# Side-chain changes in a minibinder against a RidA family protein

The target is a RidA family protein from Eubacteriales.

Target sequence: MAIRRFESNGRYSKVVEHNGILYISGQVCKDPSGDIKAQTAQTLERIEEALLKYGSDKEHMLSATVYIKDMALFKEMNSVYDAWVVKDNEPARACVEAKLASPSILVEISCIAAVK

Starting binder: SLKPDKDLTPKEKEKKDPRFAVAVLGAFKIVRGYRAEALKKGLSEEKADELADKLRDVVYAITNKPGQLDIGAFYRRLKREIKKKYLKFLKEQ

The predicted pose of the binder on its target:
């Protein structure tokens, strides 16, 4: 029942675990020079890396919140997301438009998952 | 969109084409495979993570500037450049 906090940086923890549930901080791409498809792929890879590192995977996601800079990018973002997500194990999802931390960042995704 | 696929511009078709996503996601699976191989070769978890980060940077650089080639050539370029970086990293250990 103790809260476990991983990869803390003084402002937030990348991952928090409590009672077998992972709370993954919003991830963005590492290199925002690419288009929405490139950025979505990078963001999802960082989510998946965190899932695998802390005892989960894409099949155990409970919730995904997608923050997208412009809803005009929705179909392109989904072309990558839909290829990535596990059919029949899709998380609950919201996709909302938001002004992100930098103008070059087109997408941010936070995730809640169950530990296996 | 209600627009039939045959009426899409090349850019619009590329936007909806899942093959780019499959290639890139496949490249990240290859990165995870090389990380696992590095662990089997005796690298520490810290070094294997450093390797994986460097290999992901190769994927990011290529996917941020994919060019205009077919998907097969794009995927072969991803595989080639990832392997090249992996071998260079191992040499430096």
């Amino acid at each position: 029942m103790a809260i476990r906090r991983f990869e803390s940086n003084g402002r937030y923890s990348k991952v928090v675990e409590h009672n077998g549930i992972l709370y993954i901080s919003g991830q963005v791409c590492k290199d925002p020079s690419g288009d929405i498809k490139a950025q979505t792929a990078q963001t999802l890879e960082r989510i998946e890396e965190a899932l695998l590192k802390y005892g989960s995977d894409k099949e155990h996601m409970l919730s995904a919140t997608v923050y997208i800079k412009d809803m005009a990018l929705f179909k392109e973002m989904n072309s990558v997301y839909d290829a990535w997500v596990v059919k029949d194990n899709e998380p609950a999802r919201a996709c909302v438009e938001a002004k992100l931390a930098s103008p070059s960042i087109l997408v941010e995704i936070s995730c809640i998952a169950a530990v296996k | 969109s209600l627009k039939p696929d045959k009426d899409l511009t090349p850019k619009e078709k590329e936007k909806k084409d899942p093959r780019f996503a499959v290639a890139v996601l496949g490249a990240f699976k290859i990165v995870r495979g090389y990380r696992a191989e590095a662990l089997k070769k005796g690298l520490s978890e810290e070094k294997a993570d450093e390797l994986a980060d460097k290999l992901r940077d190769v994927v990011y650089a290529i996917t941020n500037k994919p060019g205009q080639l077919d998907i097969g050539a794009f995927y072969r370029r991803l595989k080639r450049e990832i392997k090249k970086k992996y071998l260079k990293f191992l040499k430096e250990q």

All structures and effects described here come from computation, not from experiment.

## 1. R32S

Changing binder R32 to serine is predicted to be harmful. The arginine, on helix 1, forms salt bridges with target E45 and E48, whereas the short, neutral serine makes no lasting contact. This acidic patch probably favors a positive charge with a long reach. The starting design remains the incumbent, the best design so far.

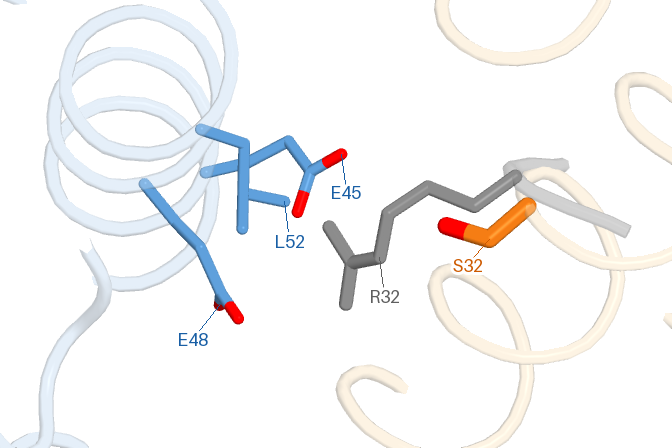
R32S beside target E45, E48 and L52, with the old side chain gray, the new one orange and target residues blue. Each close-up shows one of several predicted models, with close polar atoms joined by dashes; the discussion ignores those that don't recur across predictions.

## 2. F20Y/D53G

With F20Y/D53G, computed binding goes down sharply. In the incumbent, F20 rests against target K37, and D53 lies near the like-charged target E49. The mutant cannot be placed reliably on the target. Glycine should relieve the repulsion but may loosen helix 2, and its effect cannot be separated from that of the added hydroxyl.

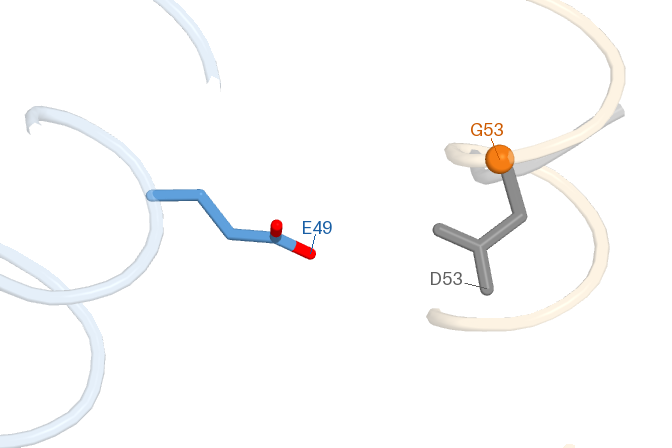
D53G near target E49, with the mutant overlaid on the incumbent's pose.

## 3. F28Y/T63K

The F28Y/T63K mutant is expected to be a much weaker binder. Binder F28 lies against target A41 and E45, while T63, on helix 2, only grazes target A38. No dependable binding pose emerges. Either the hydroxyl or the long lysine may be hard to accommodate near these small target residues.

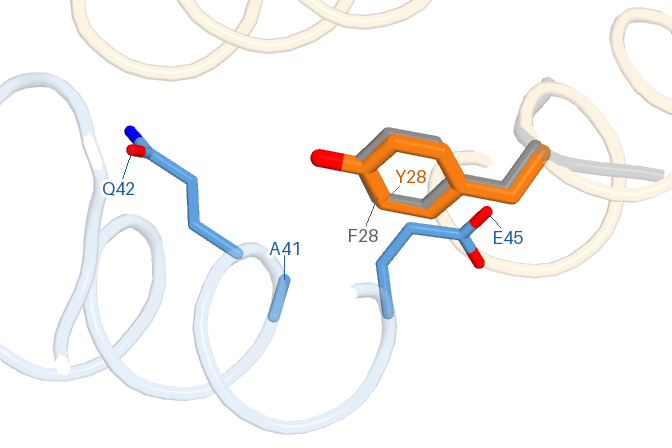
F28Y overlaid on the incumbent's pose, with target A41, Q42 and E45.

## 4. E14A/V24L

Predicted affinity falls steeply with E14A/V24L, both on helix 1. Leucine presses on target A41, which valine scarcely reaches, but position 14 loses its backbone hydrogen bond to target K37. Binder K15 takes up such a bond and leaves target E76, while F20 loses its hold on target K37. The bulkier leucine may displace the helix, although neither change is tested alone.

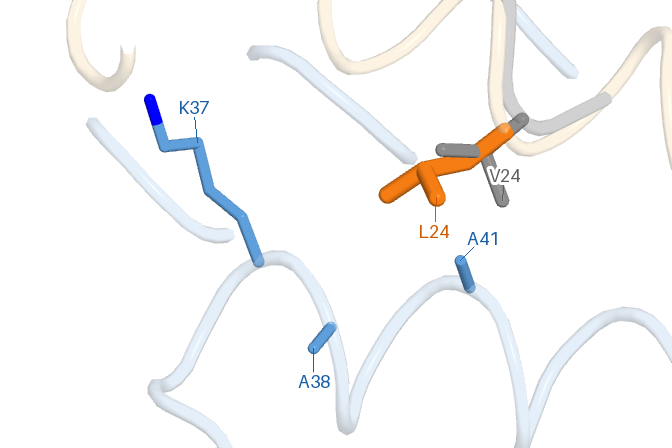
V24L with target K37, A38 and A41.

## 5. R32F

R32F is predicted to be very harmful. The salt bridges to target E45 and E48 vanish, and the ring finds no stable partner. Binder E14 and K15 also lose their contacts with target K37 and E76. Hydrophobic bulk appears to be no substitute for charge here.

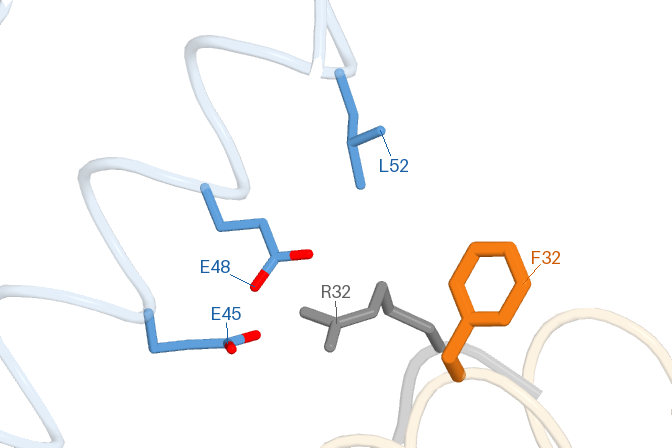
R32F with target E45, E48 and L52.

## 6. S1H/F28R

Computed binding drops a long way for S1H/F28R. The binder's N-terminal serine merely brushes target K75, whereas F28 covers target A41 and E45. The mutant's placement is uncertain. Burying a charge in place of the ring is the likelier cause, though this pair cannot establish that.

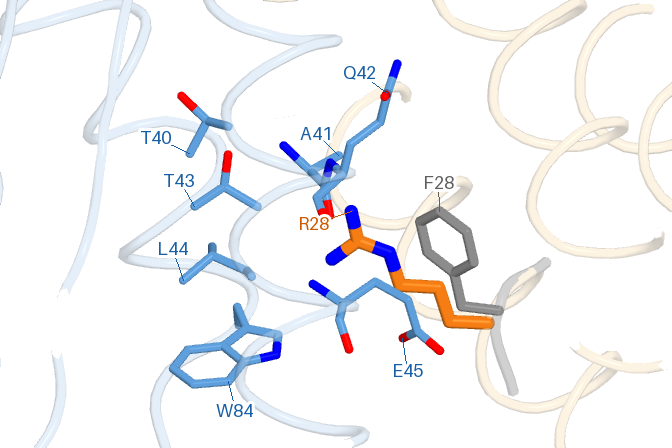
F28R overlaid on the incumbent's pose, with target T40 through E45 and W84.

## 7. R32G

R32G is expected to give a weaker binder. Glycine cannot bridge to target E45 and E48, and a new contact between binder F20 and target A38 does not make up the difference. Serine, phenylalanine and glycine all lack arginine's charge, which points to a shared cause.

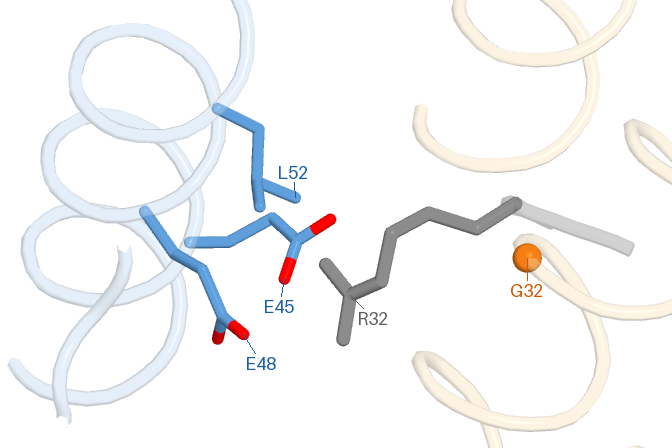
R32G with target E45, E48 and L52.

## 8. Y60Q/N64T

The helix 2 changes Y60Q/N64T lower predicted affinity greatly. Glutamine keeps the tyrosine's contact with target Q42 but not with target K30. Binder N64 hydrogen-bonds to target D31, S33 and Q42, whereas threonine here only leans on target S33 and G34. Lost aromatic surface and lost hydrogen bonds may both contribute.

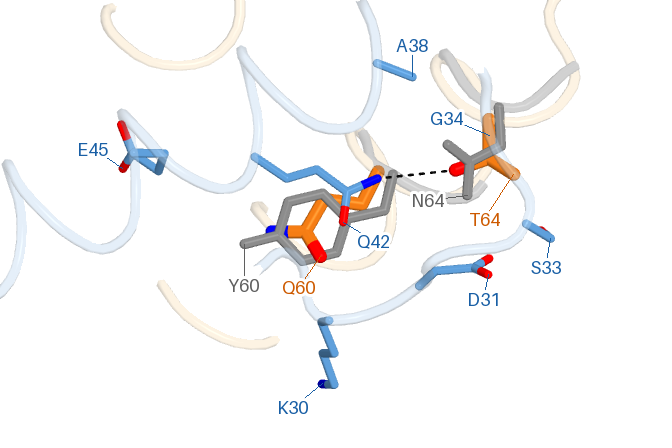
Y60Q/N64T with target residues including K30, D31, S33, G34 and Q42.

## 9. F28H

On its own, F28H sends computed binding far down. With histidine replacing the ring that meets target A41 and E45, no trustworthy pose is found. Together with the tyrosine and arginine mutants, this isolated change suggests that the site needs a nonpolar ring.

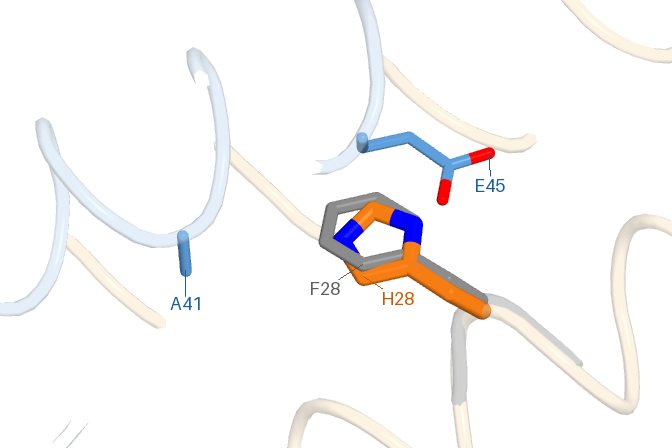
F28H overlaid on the incumbent's pose, with target A41 and E45.

## 10. N64T

N64T alone is predicted to be harmful. Threonine keeps a hydrogen bond to target Q42 but only touches target D31 and S33, probably because a hydroxyl cannot reproduce the bonding of an amide. The loss is smaller than for Y60Q/N64T, implying that binder Y60 matters too.

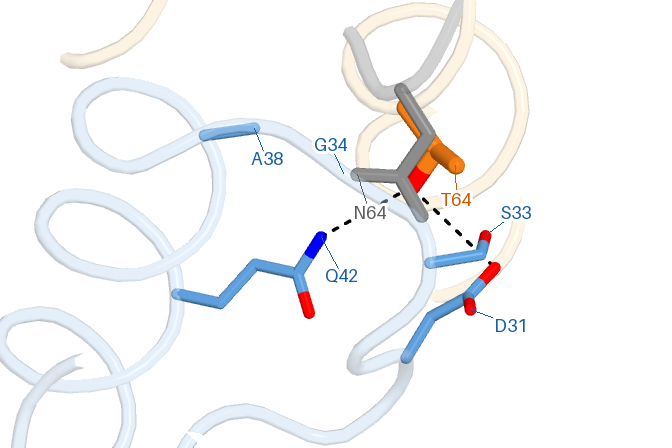
N64T with target D31, S33, G34, A38 and Q42.

## 11. L2N/L69V

Predicted affinity rises with L2N/L69V. Both positions lie in binder loops and have no persistent target contact before or after, so the contacts do not explain the gain. This mutant becomes the incumbent, and both changes are carried forward.

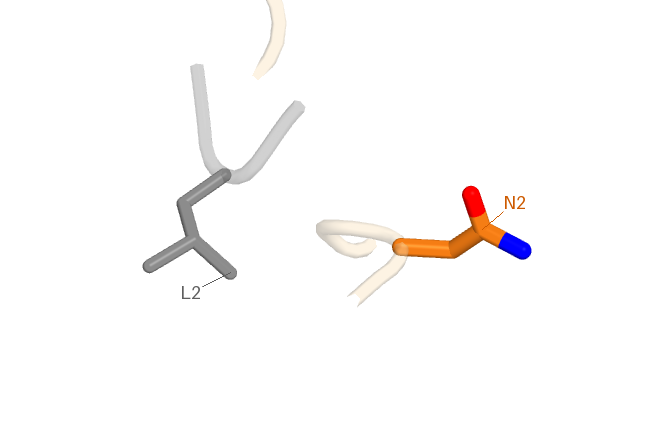
L2N, with the old binder overlaid on the new pose and no target residue near enough to draw.

## 12. T63S

T63S is predicted to be helpful. Where threonine skims target A38, serine hydrogen-bonds to target Q42. Binder V24 and L25 settle against target A41, and D17 gains a backbone hydrogen bond to target K37. Target E49 loses both its unfavorable neighbor D53 and its salt bridge from R56, and binder N64 gives up a hydrogen bond to target D31. Removing a methyl group may let the helices seat more closely. T63S joins the incumbent.

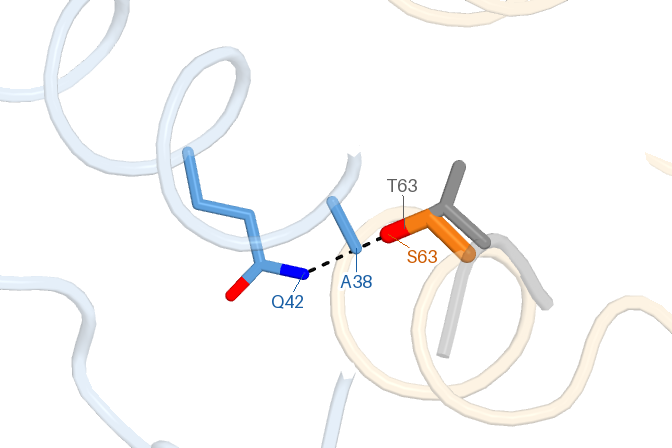
T63S with target A38 and Q42.

## 13. D57N

Computed binding goes down with D57N. On helix 2, the salt bridge to target K30 becomes a hydrogen bond, and the recently gained contacts of binder D17 and L25 disappear. Since asparagine is nearly the same size as aspartate, the missing charge is the likely reason.

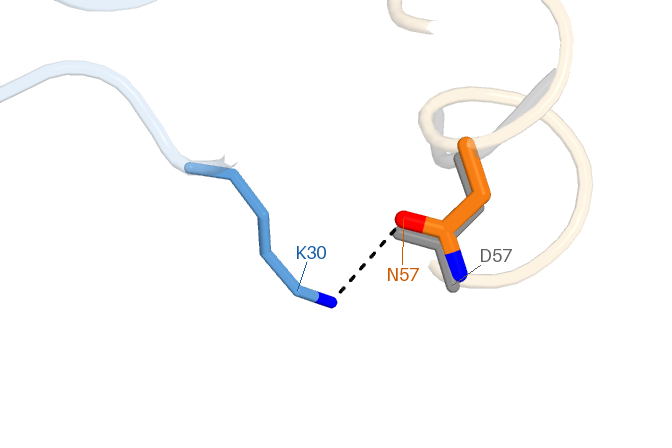
D57N with target K30.

## 14. P18A/E81Q

The P18A/E81Q mutant is expected to be a stronger binder. Binder P18 lightly touches target S79, and neither A18 nor Q81, on helix 3, engages the target. Nearby contacts shift, however. Binder K13 gains a salt bridge to target E76 while approaching the like-charged target K37, and K15 leaves that glutamate. Binder D17 exchanges its backbone hydrogen bond to target K37 for packing.

Alanine suits a helix better than proline and may regularize helix 1, but neither change can be credited alone. Both pass into the incumbent.

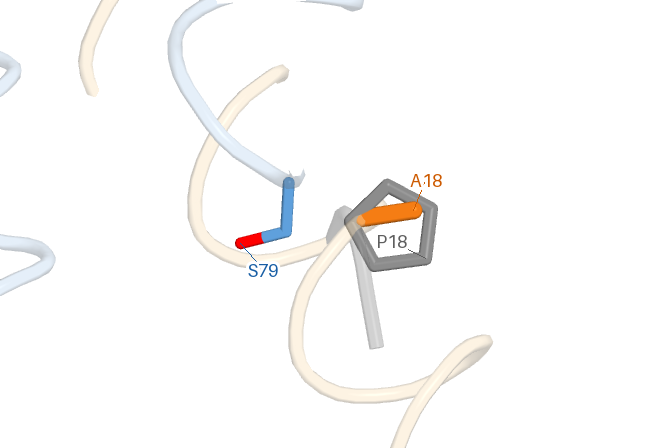
P18A with target S79.

## 15. R19A/V22I

R19A/V22I is predicted to be harmless, leaving computed binding about level. Although both positions are on helix 1, neither holds a contact with the target in either design, which probably explains the tolerance. The changes are not kept.

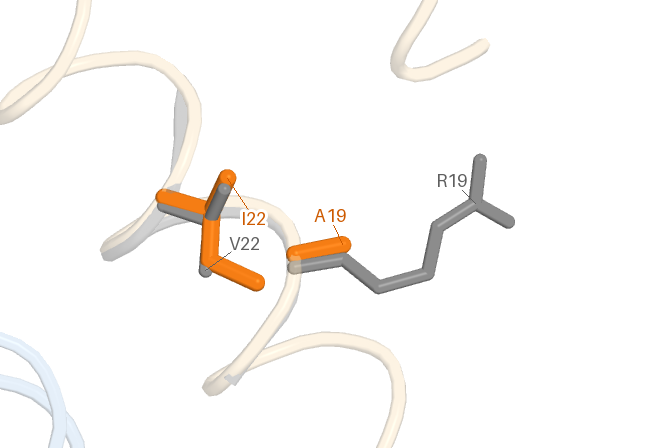
R19A/V22I, with no target residue near enough to draw.

## 16. N64E

Predicted affinity falls with N64E. Glutamate still hydrogen-bonds to target S33 and Q42, but it loses the bonds to target D31 and sets a negative charge beside that aspartate. As with threonine, what seems to be missing is an amide that can donate to the target's aspartate.

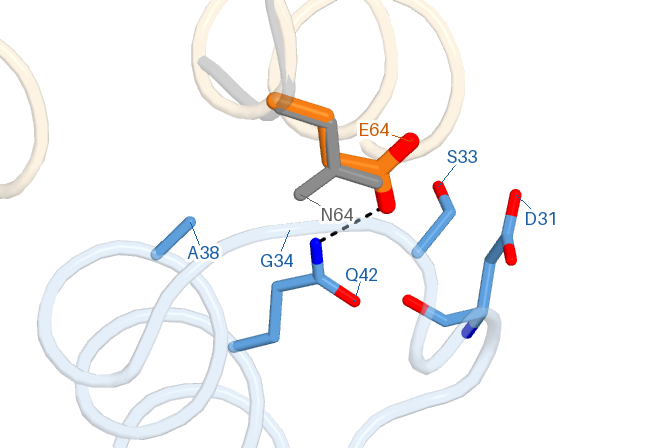
N64E with target D31, S33, G34, A38 and Q42.

## 17. A21M

A21M is expected to make a weaker binder. The alanine, on helix 1, sits against target V80. Methionine keeps that contact and extends to target K37, but binder F20 loses its own contact with that lysine. The longer side chain may crowd a closely fitted spot.

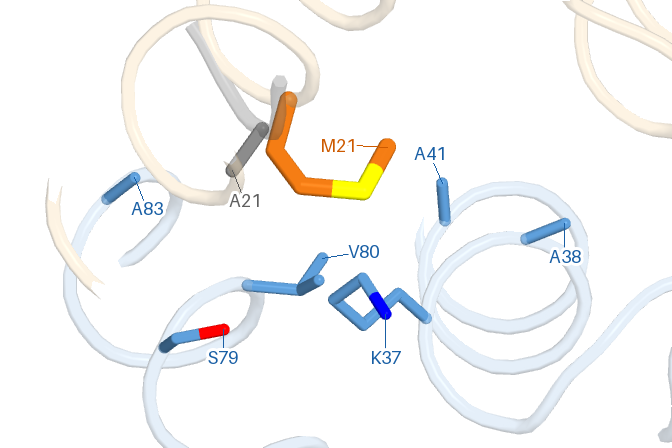
A21M with target residues including K37, V80 and A83.

## 18. L25Y/F28H

For L25Y/F28H, computed binding goes down heavily. Binder L25 normally nestles against target A83 and W84, but the mutant has no reliable pose. F28H alone was already very harmful in the starting design's predictions, so this result says little about L25Y.

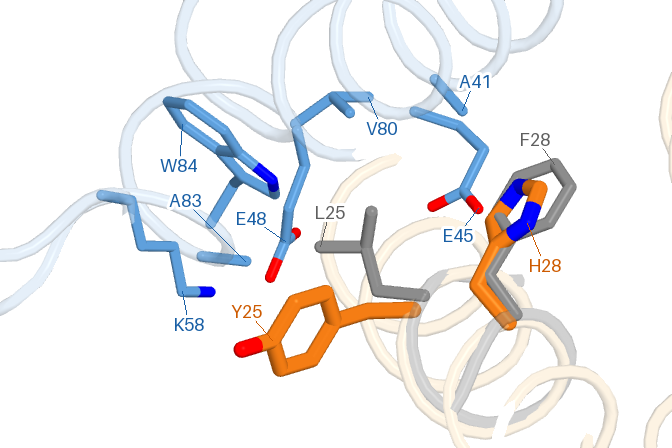
L25Y/F28H overlaid on the incumbent's pose, with target residues including A41, E45, A83 and W84.

## The resulting design

The best design is mutant 14, carrying L2N/P18A/T63S/L69V/E81Q. It is expected to be a much stronger binder than the start, and its interface is modelled with confidence.

Final binder: SNKPDKDLTPKEKEKKDARFAVAVLGAFKIVRGYRAEALKKGLSEEKADELADKLRDVVYAISNKPGQVDIGAFYRRLKRQIKKKYLKFLKEQ

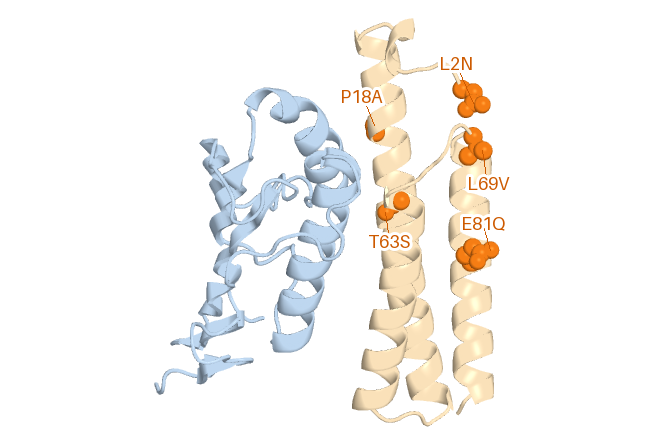
The final complex, with the target pale blue, the binder pale orange and side chains that differ from the start as orange spheres.

## What the predictions favor

On binder helix 1, the predictions favor a nonpolar face: F20 against target K37, a small residue at 21 against target V80, V24 and F28 over target A41, and L25 against target A83 and W84. Single changes support A21 and F28, while the others rest on contacts and paired changes.

Around this face they favor complementary charges, especially R32 for target E45 and E48 and D57 for target K30. Binder R56 and K13 also bridge to target E45 and E76, respectively, but are untested. Helix 2 does best with an aromatic residue at 60, a neutral amide at 64 and serine at 63, although the serine's hydrogen bond does not persist in the final model.

The predictions argue against a polar side chain at binder position 28, removal of the charge at 32 or 57, an acid beside target D31, and extra bulk at binder position 21 and possibly 24.